User: The target is a copper resistance CopC family protein.

Target sequence: MKTLRILIAGAVSSLLFVSTAWPHAHLDRASPAERAEETTSPAAVTLTFTQEIELTLSSIKVTNGKGEPIPTGAPENVGGNRKSLRVGLPRLAPGVYKVDWAVTSVDTHRVDGSYTFAIKP

Starting binder sequence: SNAADELIEEIERKIRFIRRIQNRIYREKRNNKGGDAAVIREIRFLQEALRKLIEALIRDIARLFRVLAASQ

Expert: All structures and binding outcomes here are computational predictions, and none has been measured.

User: Say we engineer Glu10Trp into the binder. Gain, loss, or no real change in binding?

Expert: A predicted loss, so the starting design remains the reference. In the binder's first helix, Glu10 forms a salt bridge with target Arg82 and sits near the like-charged target Glu54. Tryptophan instead rests against target Leu55, while binder Lys14 gains a hydrogen bond to target Thr56. The bulky ring may make the helix sit less favorably.

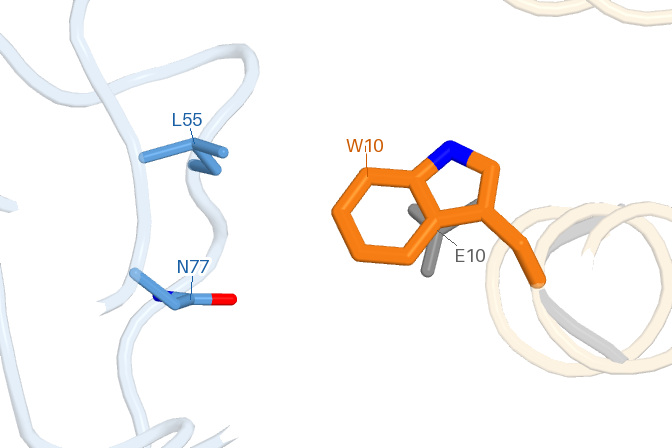
Glu10Trp is shown near target Leu55 and Asn77, with the old side chain gray, the new one orange and target residues blue. Here and below, any dashes link polar atoms that lie close in one sampled model; the discussion ignores those that don't recur across predictions.

User: Would ordering Arg24Leu give me a better binder than I have now?

Expert: No, it is predicted to be far worse. Binder Arg24, further along the first helix, hydrogen-bonds to the backbone and side chain of target Thr108, and both hydrogen-bonds to and lies against target His109. Leucine's side chain cannot form such bonds, which may be why this mutant has no reliable placement on the target.

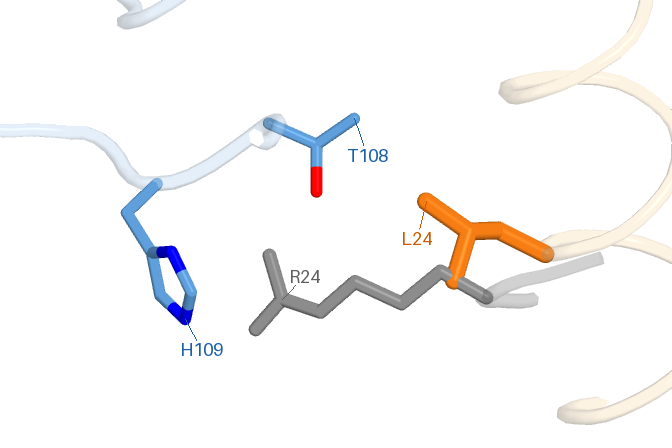
Arg24Leu is shown with target Thr108 and His109.

User: Could Arg24Lys boost the binder's affinity for the target?

Expert: No, it is expected to reduce binding. Lysine keeps the positive charge and a hydrogen bond to target Thr108, but loses that residue's backbone and target His109. Charge alone seems insufficient, as arginine's flat guanidinium group can donate hydrogen bonds across a wider span.

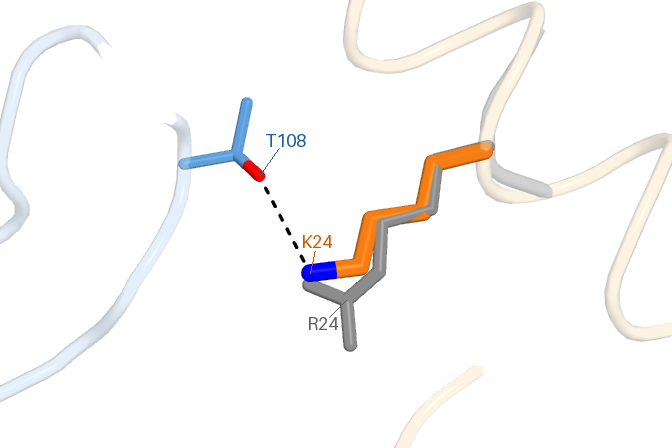
Arg24Lys is shown beside target Thr108, with the old binder overlaid on the new pose.

User: After Phe17Tyr, does the binder attach better than before?

Expert: No, it is modelled to attach about as before, so phenylalanine stays. From the middle of the binder's first helix, Phe17 contacts target Glu54, Leu57, Val106 and Thr108. Tyrosine gives up the Thr108 contact and adds a hydrogen bond to the backbone of target Ser105, changes that may cancel out.

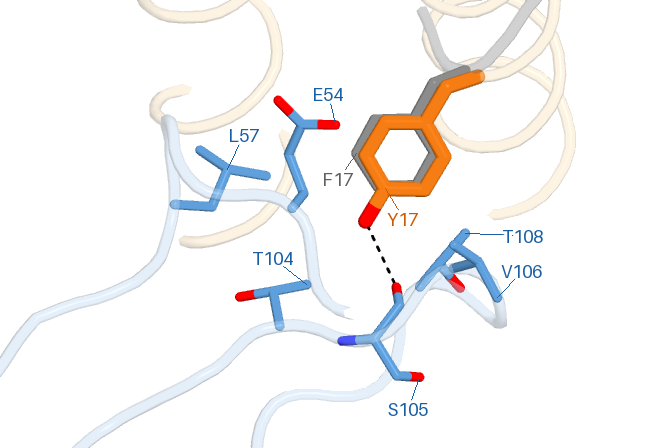
Phe17Tyr is shown among target Glu54, Leu57, Ser105, Val106 and Thr108.

User: Is Arg24Thr deleterious to binding?

Expert: Yes, severely so in the prediction, and the mutant cannot be placed on the target with confidence. Threonine can form hydrogen bonds, but it is probably too short to reach target Thr108 and His109 as arginine does.

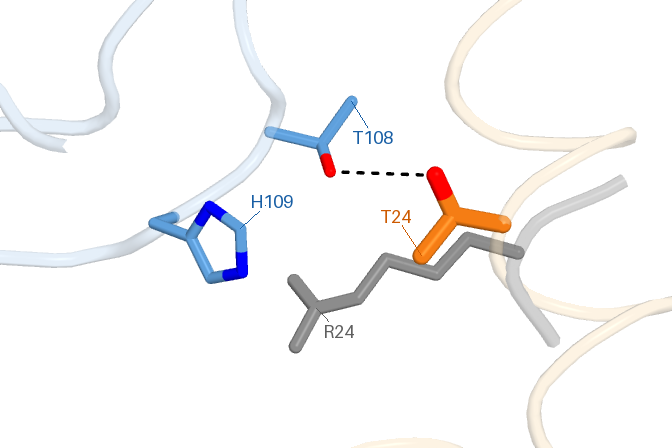
Arg24Thr is shown with target Thr108 and His109.

User: Say we introduce Leu68Ile. Gain, loss, or no real change?

Expert: No real change is predicted, and the reference stands. Position 68 lies near the end of the binder's second helix, where neither side chain keeps contact with the target. A hydrogen bond appears between binder Lys14 and target Thr56, without evident benefit.

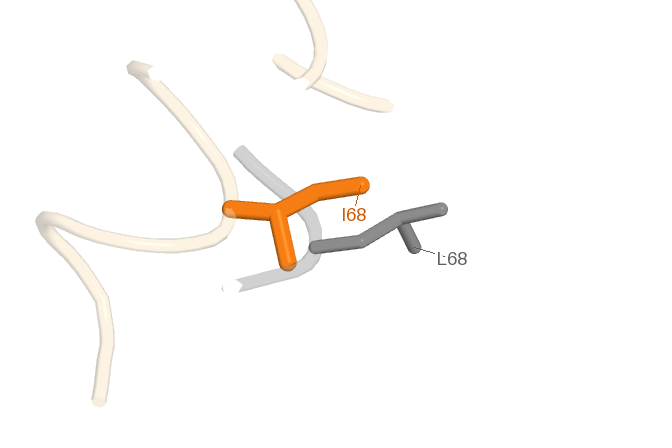
Leu68Ile is shown with no target residue close enough to draw.

User: Would ordering Phe45Trp give me a better binder?

Expert: Yes, a better one by prediction, and it becomes the reference. In the binder's second helix, Phe45 lies against target Arg110. Tryptophan keeps that contact and also reaches target Thr104, so its larger ring plausibly covers these strand residues more fully. Elsewhere, binder Glu42 gains a salt bridge with target Arg110, while binder Arg24 loses its hydrogen bond to the side chain of target Thr108.

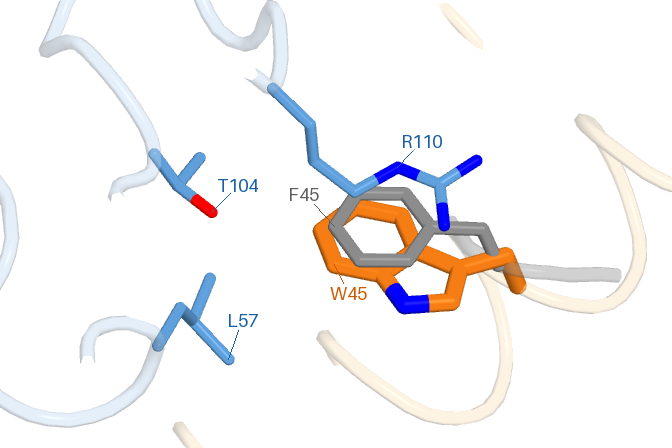
Phe45Trp is shown with target Leu57, Thr104 and Arg110.

User: Could adding Glu9Asp boost affinity?

Expert: No, computed binding stays level, and the mutation is not kept. It shortens an acidic side chain in the binder's first helix, and neither version has a lasting contact with the target.

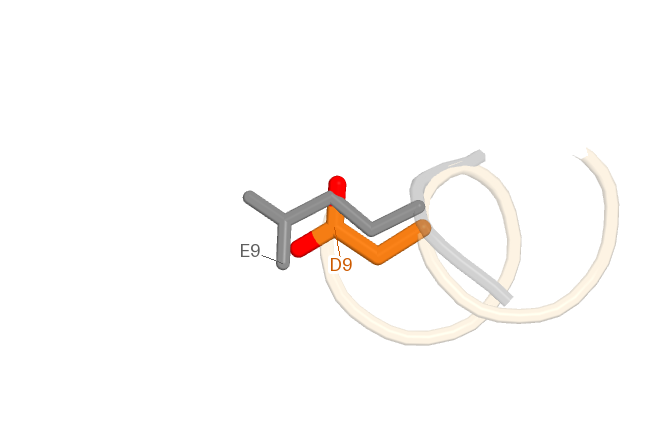
Glu9Asp is shown with no target residue near enough to include.

User: With Leu46Gln, does the binder attach better than the reference?

Expert: No, it is predicted to attach far less well. Leu46, in the binder's second helix, only grazes target Thr108. Glutamine makes no stable target contact, and binder Arg24 even regains its bond to target Thr108. These contacts do not explain so large a loss. Perhaps a polar residue here disturbs packing between the binder's helices.

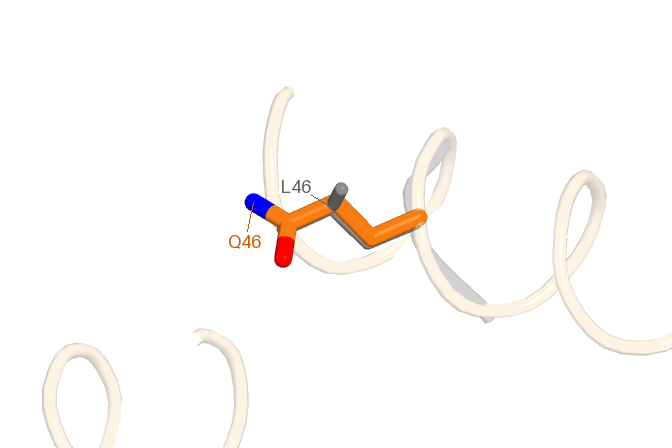
Leu46Gln is shown with the old binder overlaid on the new pose and no target residue close enough to draw.

User: Is Glu10Asp deleterious to binding?

Expert: No, it is predicted to be neutral, and the reference is unchanged. The shorter aspartate loses the salt bridge to target Arg82 and finds no steady replacement, suggesting that the bridge contributes little.

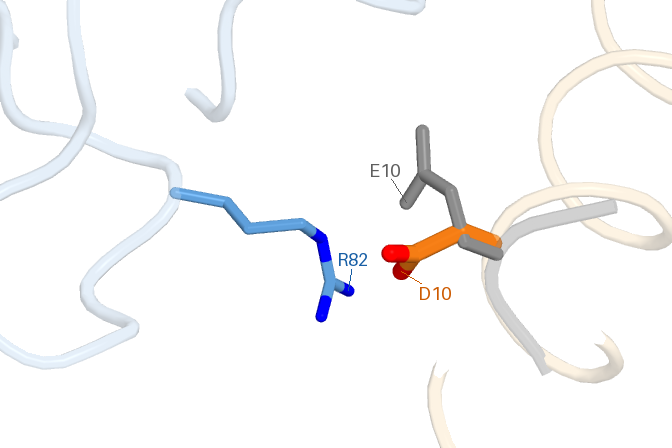
Glu10Asp is shown with target Arg82.

User: Say we put in Glu10Gln instead. Gain, loss, or no real change?

Expert: No real change in modelled binding, so glutamate stays. Glutamine keeps the length but drops the charge and the bridge to target Arg82, while binder Lys14 gains a hydrogen bond to target Thr56. The earlier loss with tryptophan therefore seems more a matter of bulk than of the missing bridge.

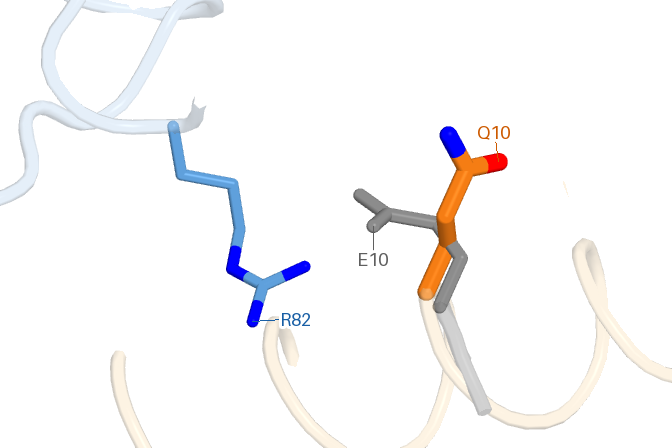
Glu10Gln is shown with target Arg82.

User: Would ordering Phe17Met give me a better binder than I have now?

Expert: Yes, it is predicted to be better, and the reference now carries Phe17Met/Phe45Trp. Methionine keeps the contacts with target Glu54, Val106 and Thr108 but lets go of target Leu57. Binder Arg24 recovers its hydrogen bond to the side chain of target Thr108, and binder Lys14 loses a salt bridge with target Glu54. A flexible, nonpolar chain may let the helix settle more comfortably than a rigid ring does.

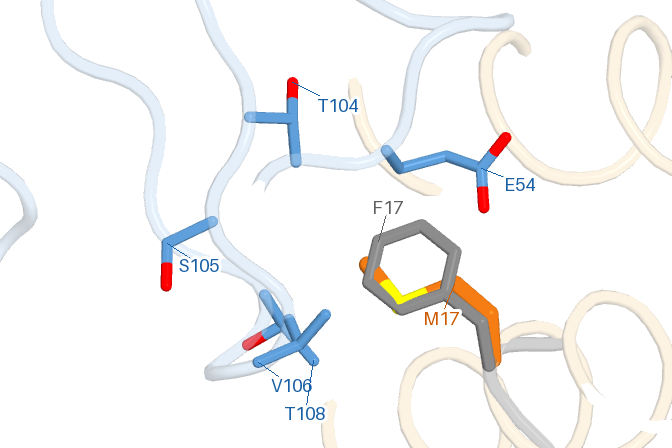
Phe17Met is shown near target Glu54, Val106 and Thr108, with the old binder overlaid on the new pose.

User: Could Arg24Ile boost affinity?

Expert: No, it is expected to reduce binding sharply. Isoleucine only brushes target Thr108, losing arginine's hydrogen bonds there and its contact with target His109. Binder Trp45 also leaves target Thr104, and binder Leu53 leaves target Thr56. Binder Glu10, Arg20 and Ala56 gain contacts with target Arg82, Thr108 and Thr56 respectively, but these apparently cannot replace the arginine anchor.

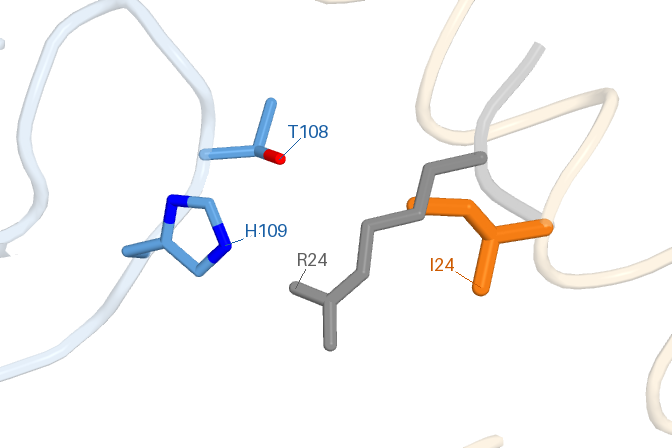
Arg24Ile is shown with target Thr108 and His109.

User: After Glu55Ala, does the binder attach better than before?

Expert: No, predicted attachment is about the same, and the mutation is left out. At this position in the binder's second helix, neither glutamate nor alanine consistently engages the target, so there is probably little to gain or lose.

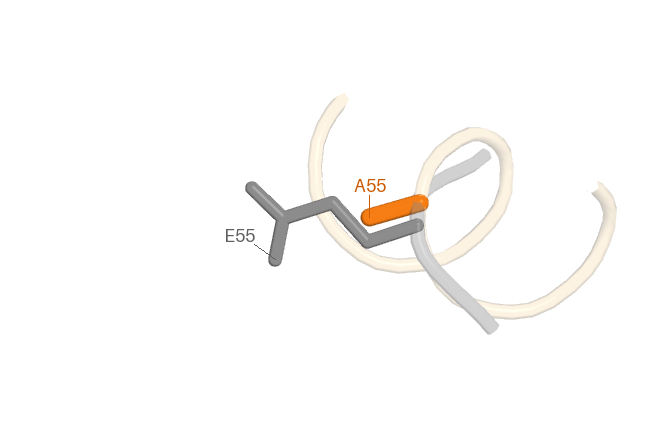
Glu55Ala is shown with no target residue within drawing range.

User: Is Tyr26Arg deleterious to binding?

Expert: No, it is computed to be neutral, and the reference stands. Although close to Arg24 along the binder's first helix, this position makes no sustained target contact as either tyrosine or arginine. Residues two apart in a helix point in roughly opposite directions.

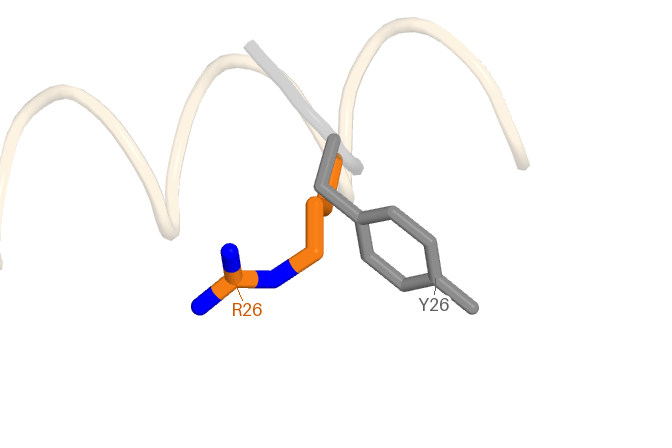
Tyr26Arg is shown with no target residue close enough to draw.

User: Say we engineer in Leu53His. Gain, loss, or no real change?

Expert: A large predicted loss. Leu53, in the binder's second helix, nestles against the target loop containing Glu54, Thr56 and Leu57. With histidine, no dependable bound arrangement emerges. Its rigid, polar ring probably suits the nonpolar parts of those residues poorly.

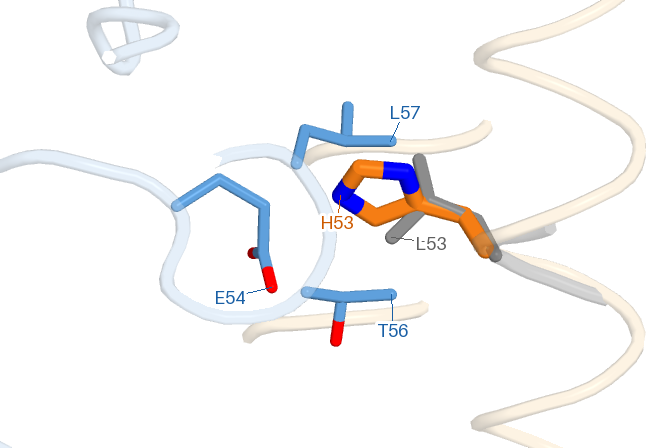
Leu53His is shown by target Glu54, Thr56 and Leu57, with the mutant overlaid on the reference pose.

User: Would ordering Leu53Val give me a better binder?

Expert: No, an equivalent one is predicted, so leucine stays. Valine still touches target Leu57 but no longer reaches target Glu54 or Thr56. Binder Ala56 now meets target Thr56, and binder Ile21 loses contact with target Thr108. A smaller side chain seems acceptable here if it remains nonpolar.

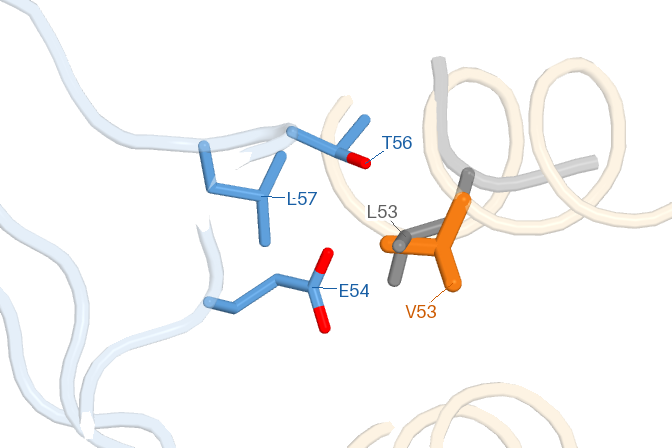
Leu53Val is shown with target Glu54, Thr56 and Leu57.

User: Which design is best overall?

Expert: The Phe17Met/Phe45Trp mutant. It is predicted to bind far better than the starting design, and its interface is modelled with confidence.

Final binder sequence: SNAADELIEEIERKIRMIRRIQNRIYREKRNNKGGDAAVIREIRWLQEALRKLIEALIRDIARLFRVLAASQ

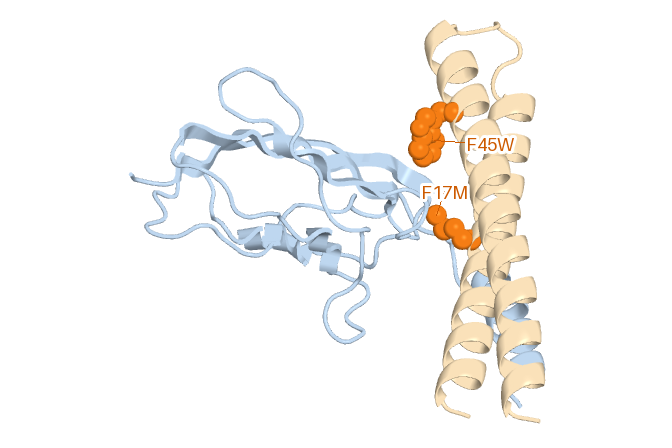
The whole final complex is shown with the target pale blue, the binder pale orange and the Phe17Met/Phe45Trp side chains as orange spheres.

User: What does this target want from a binder?

Expert: The predictions favor arginine at binder position 24, hydrogen-bonding to target Thr108 and lying against target His109, supported by largely nonpolar packing. They prefer flexible methionine at binder position 17 against target Glu54, Val106 and Thr108, and broad tryptophan at binder position 45 over target Thr104 and Arg110. Binder position 53 suits leucine or valine against target Leu57, and binder Leu46 is worth keeping despite its slight contact.

They argue against replacing binder Arg24, even with lysine, against polar residues such as glutamine at binder position 46 or histidine at 53, and against bulky tryptophan at 10. The salt bridge to target Arg82 appears dispensable, and the mutations away from the interface bring no predicted gain.